# Tuning a minibinder against ribosome hibernation promoting factor

The target is ribosome hibernation promoting factor from an Elusimicrobiota bacterium.

Target sequence: MQIHITARRIELTPPLADYARKKLERIARHFEIVLRAQVILAVEKHRHSAEVVVHAQGHHDFRAREVAGDLYAAIDLAAEKLQNHLAREKDRRVRGRRGGKTPDRAAAAAPVEPKEPTISRISRVTPRTLSIAQAARALDETELGFLLFLGPDDAPRVIYRRQDGTYGLLEPNL

Starting binder: SLLERFRRLAQETIDENAGRAPERARYLRRKLARATDGNEMLAYAFQMIQAVHGDPEAALMAFFRRIVAILQ

Here is the predicted structure of the unmutated complex.
Amino acid sequence: MQIHITARRIELTPPLADYARKKLERIARHFEIVLRAQVILAVEKHRHSAEVVVHAQGHHDFRAREVAGDLYAAIDLAAEKLQNHLAREKDRRVRGRRGGKTPDRAAAAAPVEPKEPTISRISRVTPRTLSIAQAARALDETELGFLLFLGPDDAPRVIYRRQDGTYGLLEPNL
Amino acid sequence: SLLERFRRLAQETIDENAGRAPERARYLRRKLARATDGNEMLAYAFQMIQAVHGDPEAALMAFFRRIVAILQ
């Protein structure tokens, strides 16, 4: 997906650009209708603003603009607002107009996703035992870019996403 | 507990690097405060390291050794 980032009255540092790109890429992975995105970052005195424009299938544009005390927070808020817009559009396309059924349930159903992961105390504390191939796939399923796991030898390892997009692997020197 | 030690390590790591990117550190502290999963906690510290180091490999290895020490 093409993501264009514009900075006004600020330097667009590589960490800032990477942060915005990563946020938008995550949204695009969840909403297949997204074709391309633009991010406009600006600072006016103490106002840090982020505006995100998404061009979606069917020639629809979605916009979200937020202001915060720092650009990273502004990006988060704008991305969240945009994600809500996209979720409502996706839901609208799937169910169409709600004229034939009780509309109250349909509005509530959009924010209520039925499949939430089960939280396990062991899963939050004990790393999973994975092959390197399994760990790479599990890393790609998260948006964290970091996964602590155990190899087949029960030794801890970290697989992570390098800034060039390749995988890095940290292994113990036993 | 293991989870508390991961949280402490992540907080220390963010704080140690905060001077180089104070806005990013503020954001990651907020994310860490809400995290309930150990991998998520460590991931935020990892993100801080990547944000402030042009070549983070030595810092990441040092961070990894601290994780291993906690797991032992």

Every structure and outcome here is a computer prediction, with nothing measured in a lab.

## Round 1

Binder Asn39 hydrogen-bonds to the backbone of target Phe146 and Leu148, against which binder Leu42 and Ile67 respectively rest. Would N39V+L42F+I67Y hurt the binder's predicted grip?

Prediction: Yes, it would weaken binding greatly.

No reliable placement emerges. Valine's side chain cannot hydrogen-bond and the new rings may crowd the interface, but these effects cannot be separated.

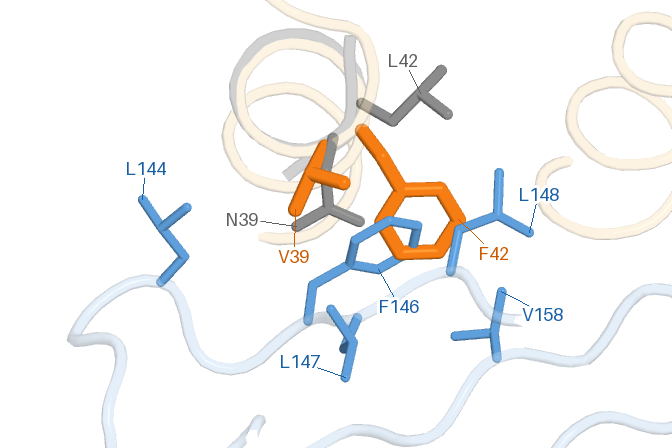
N39V+L42F overlaid on the earlier pose, with old side chains gray, new ones orange and target residues, including Phe146 and Leu148, blue. The close-ups each come from a single predicted structure, whose polar contacts are dashed; a bond that most other predictions lack is treated as absent in the text.

## Round 2

Binder Glu57 forms a salt bridge with target Arg162, and binder Leu71 touches target Leu148 and Pro156. If the binder carried E57R+L71Y, would its modelled binding strengthen?

Prediction: No, it would weaken sharply.

The binding geometry becomes uncertain. Charge repulsion at position 57 or excess bulk at 71 could be responsible.

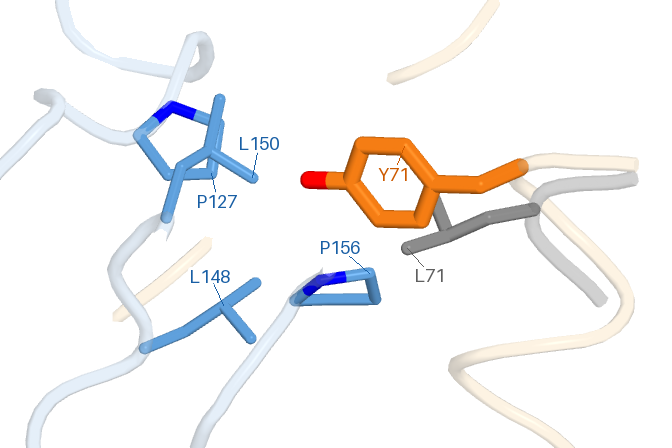
L71Y beside target Leu148 and Pro156.

## Round 3

Binder Phe6 and Leu71 both contact target Leu148, while binder Ala51 grazes target Pro15. Is F6L+A51N+L71N expected to bind less well than the baseline, still the starting design?

Prediction: Yes, much less well.

The binder cannot be placed with confidence, perhaps because target Leu148 loses hydrophobic cover.

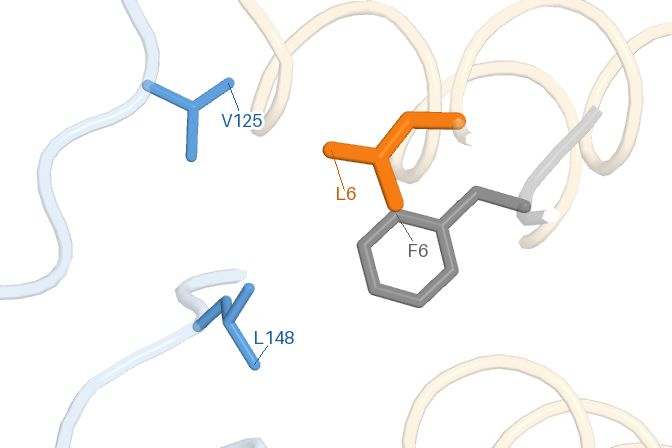
F6L beside target Val125 and Leu148.

## Round 4

Binder Met61 brushes target Leu170, and binder Phe64 lies across target Pro156 to Val158 and Leu170 to Pro172. Should M61Q+F64Y go forward into affinity maturation?

Prediction: Yes; it seems to boost binding and becomes the baseline.

Binder Tyr64 keeps most of the packing and adds a hydrogen bond to the target's Pro156 backbone, while binder Gln61 stays peripheral. The hydroxyl plausibly helps, though neither mutation is tested alone.

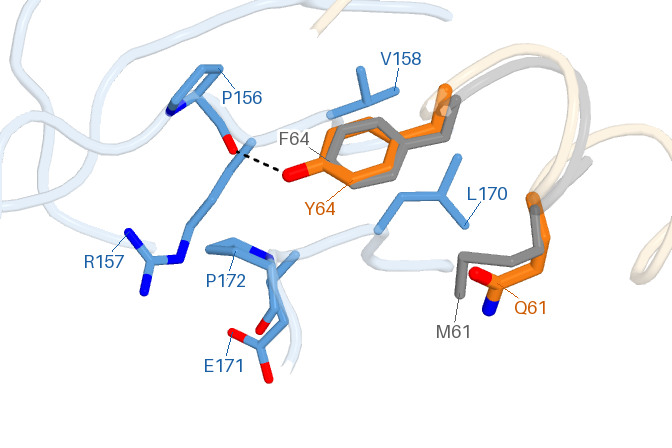
M61Q+F64Y beside target Pro156, Val158 and Leu170.

## Round 5

Binder Gln47 hydrogen-bonds to the target's Leu144 backbone, and binder Val68 now only skims target Pro156. Would ordering Q47R+V68A give you a better predicted binder?

Prediction: No, a far worse one.

Binder Arg47 bonds to the target's Glu143 backbone instead, the pose moves, and binder Tyr64 loses target Val158. Arginine may be too long for the original geometry.

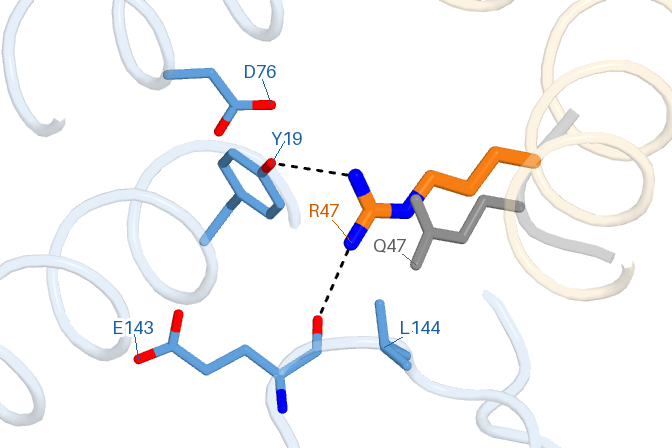
Q47R with target Glu143 and Leu144.

## Round 6

Binder Phe46 sits against target Phe146 and Tyr160; binder Arg34 and Gln61 make only glancing contacts. Would R34S+F46M+Q61S hurt the modelled grip?

Prediction: Yes, it would weaken binding.

Binder Met46 keeps both partners, but neither serine holds a contact. A flexible chain may suit this aromatic patch less than a ring does.

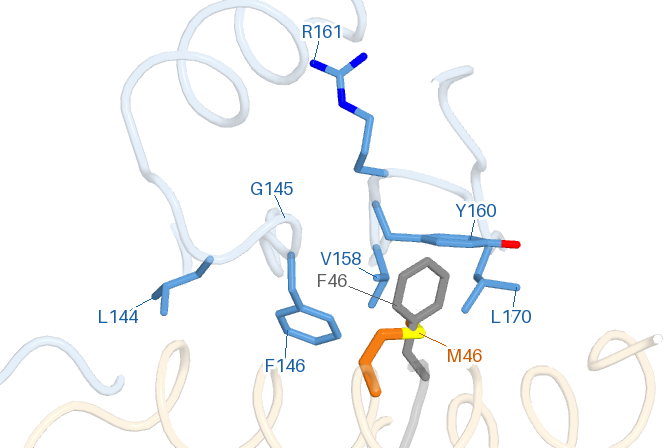
F46M beside target Phe146 and Tyr160.

## Round 7

In the baseline, binder Glu23 has no lasting partner, while binder Asn39 bonds to the backbone of target Phe146 and Leu148. Is E23K+N39Q expected to bind less well?

Prediction: Yes, less well.

Binder Gln39 keeps only the bond to target Leu148, and the binder shifts, parting its Tyr44 from target Leu144. Either mutation could drive this.

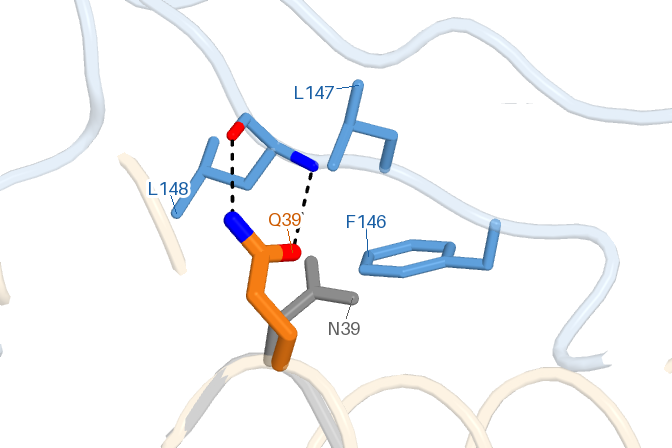
N39Q near target Phe146 and Leu148, with the old binder overlaid on the new pose.

## Round 8

Binder Leu42 touches target Phe146, and binder Gln50 hydrogen-bonds with target Arg161 and Gln163. If the binder carried L42M+Q50R, would its computed binding strengthen?

Prediction: No, it would weaken instead.

Binder Met42 retains its partner. Binder Arg50 holds the target's Arg161 backbone but loses the Gln163 bond, so it may be adding charge without compensation.

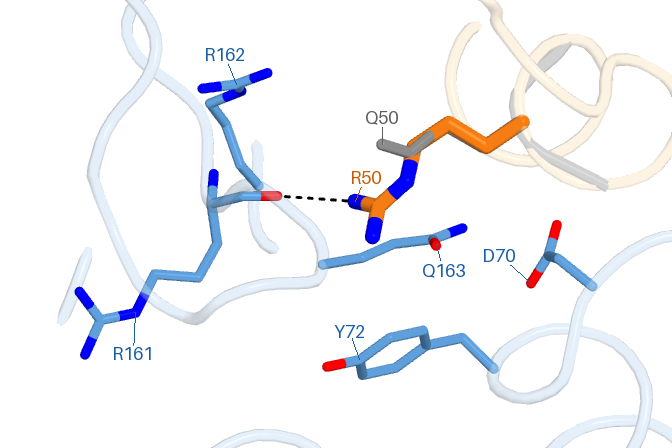
Q50R near target Asp70, Arg161 and Gln163, with the old binder overlaid on the new pose.

## Round 9

Binder Arg24 lacks a stable contact, whereas binder Asn39 nestles against the target strand from Phe146 to Leu148. Should R24T+N39Y go forward?

Prediction: No; it seems to undermine binding severely.

No dependable pose results. Tyrosine is probably too large to reproduce asparagine's close backbone bonds.

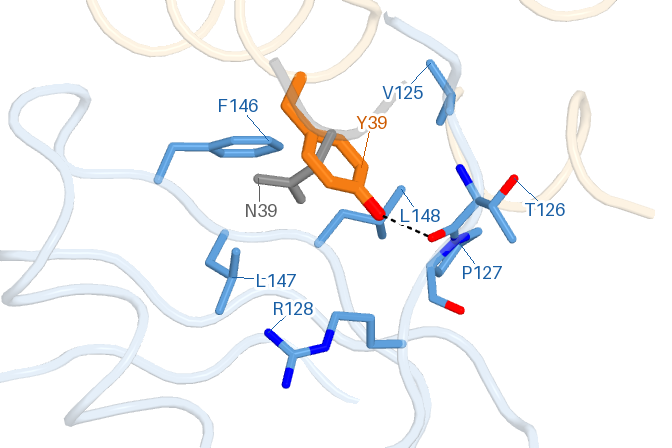
N39Y beside target Phe146, Leu147 and Leu148.

## Round 10

Binder Arg24 is still unpartnered, and binder Gln50 still bonds with target Arg161 and Gln163. Would ordering R24Y+Q50R give you a better predicted binder?

Prediction: Yes, a better one, which becomes the baseline.

The binder repositions. Its Tyr24 lies on target helix residues Ala73, Asp76 and Leu77, hydrogen-bonding to Asp76. Its Arg50 forms a salt bridge with target Asp70 and touches target Tyr72 and Gln163. That bridge is absent in round 8, suggesting that arginine's value depends on the accompanying mutation.

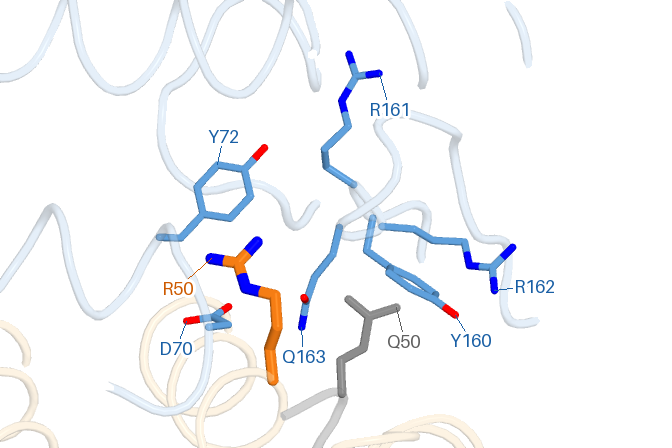
Q50R beside target Asp70, Tyr72 and Gln163.

## Round 11

Binder Phe6 and Asn39 both engage target Leu148, while binder Glu23 touches target Leu77 near the like-charged target Glu66. Would F6M+E23K+N39Q hurt the predicted grip?

Prediction: Yes, it would weaken binding.

Binder Met6 makes only faint contact, and binder Gln39 bonds to the target's Leu148 backbone. Binder Lys23 moves to target Arg9, Ile10 and Glu11, while binder Tyr24 loses its bond to target Asp76. This rearrangement may outweigh any relief of repulsion.

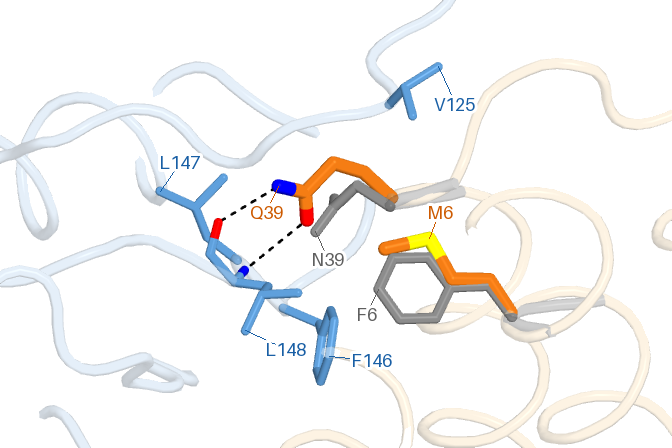
F6M+N39Q near target Val125 and Leu148, with the old binder overlaid on the new pose.

## Round 12

Binder Tyr44 grazes target Leu144, binder Arg50 pairs with target Asp70, and binder Leu60 leans on target Tyr160. If the binder carried Y44I+R50Y+L60F, would modelled binding strengthen?

Prediction: No, it would weaken greatly.

The complex is too uncertain to read contacts from. Tyrosine cannot supply the salt bridge, and phenylalanine may crowd position 60.

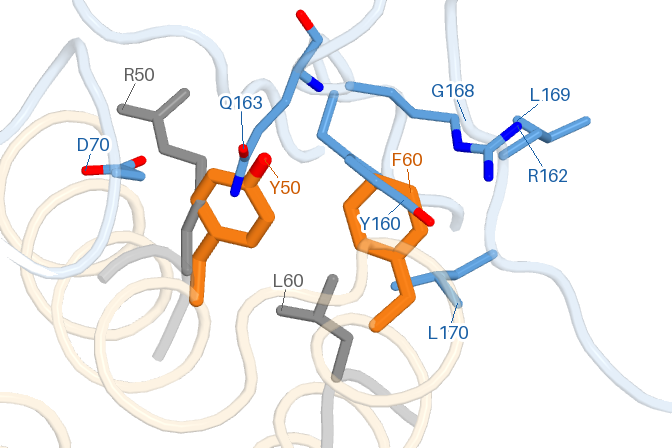
R50Y+L60F overlaid on the earlier pose, near target Asp70 and Tyr160.

## Round 13

Binder Arg50 engages target Asp70, Tyr72 and Gln163, while binder Ala51 skims the surface around target Asp70. Is R50K+A51G expected to bind less well than the baseline?

Prediction: Yes, less well.

Binder Lys50 bonds to the target's Arg161 backbone and forms no salt bridge. Positive charge alone seems insufficient, although glycine may also loosen the binder's helix.

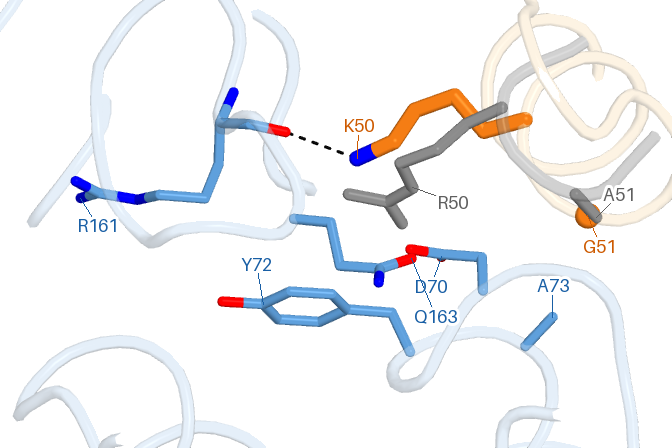
R50K+A51G beside target Asp70 and Arg161.

## Round 14

Binder Gly38 and Ile70 have no regular partners, and binder Asn39 bonds to the backbone of target Phe146 and Leu148. Should G38S+N39Q+I70A go forward?

Prediction: Yes; it seems to boost binding and becomes the baseline.

Binder Ser38 brushes target Arg124 and Val125, binder Gln39 keeps the bond to target Leu148, and binder Ala70 stays unengaged. Binder Leu42 and Ile67 now each touch both target Phe146 and Leu148, so snugger packing may explain the gain. N39Q also appears in two losing variants, both with E23K, so its own effect is unresolved.

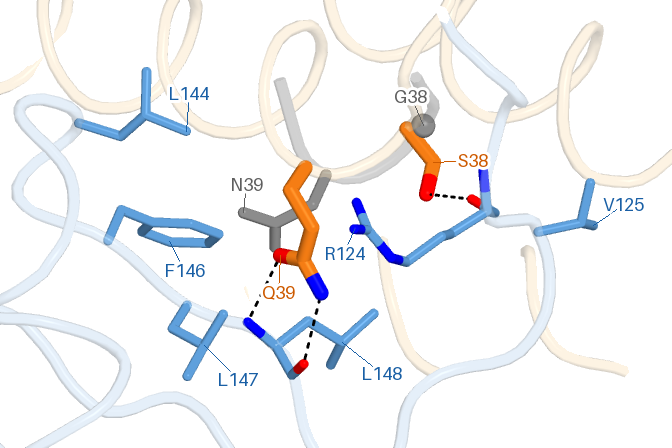
G38S+N39Q beside target Arg124, Val125 and Leu148.

## Round 15

Binder Arg50 pairs with target Asp70, while binder Phe63 and Ile67 cover target Phe146. Would ordering R50T+F63I+I67V give you a better predicted binder?

Prediction: No, a much worse one.

The pose changes, leaving binder Thr50 grazing target Lys22, binder Ile63 unengaged and binder Val67 touching only target Leu148. Losing both the salt bridge and hydrophobic cover is the likely cost.

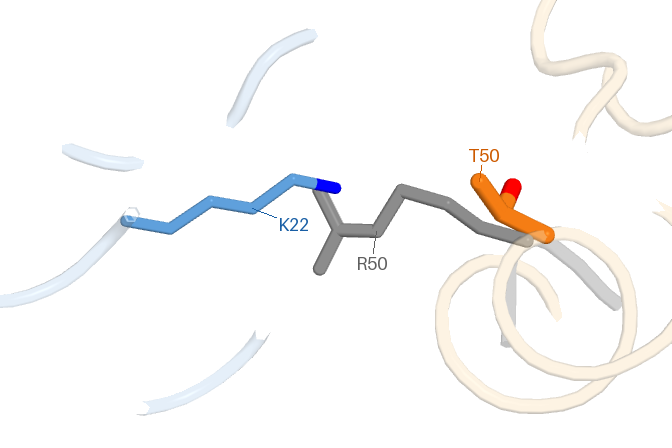
R50T near target Lys22, with the old binder overlaid on the new pose.

## The resulting design

The best design comes from round 14 and carries R24Y+G38S+N39Q+Q50R+M61Q+F64Y+I70A. It is predicted to bind far better than the start, with a confidently modelled interface.

Final binder: SLLERFRRLAQETIDENAGRAPEYARYLRRKLARATDSQEMLAYAFQMIRAVHGDPEAALQAFYRRIVAALQ

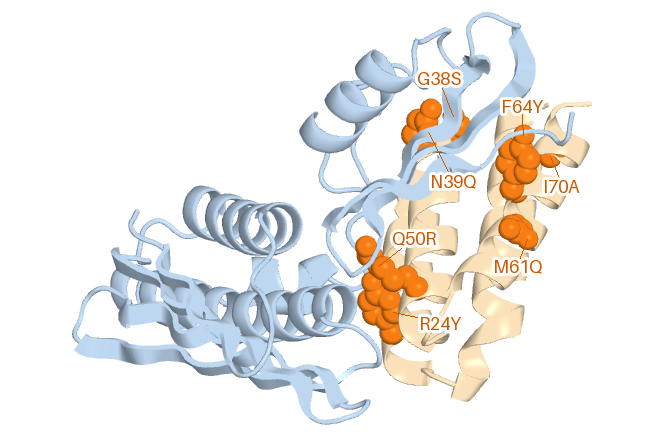
The final complex, with the target pale blue, the binder pale orange and mutated side chains as orange spheres.

## What this target wants

Every round combines mutations, so preferences at single positions are inferences.

The predictions favor hydrophobic cover for target Phe146, Leu148, Pro156 and Tyr160, supplied by binder Phe6, Leu42, Phe46, Leu60, Phe63, Ile67 and Leu71. Around it, they favor hydrogen bonds to the target's backbone from binder Gln47, Tyr64 and an amide side chain at 39. Binder Tyr24 suits the target helix around Asp76, while binder Arg50 and Glu57 complement the charges of target Asp70 and Arg162.

They disfavor variants that shrink the hydrophobic side chains, put rings at binder positions 42, 60, 67 or 71, abandon the amide at 39 or 47, place lysine at 23, or break either salt bridge.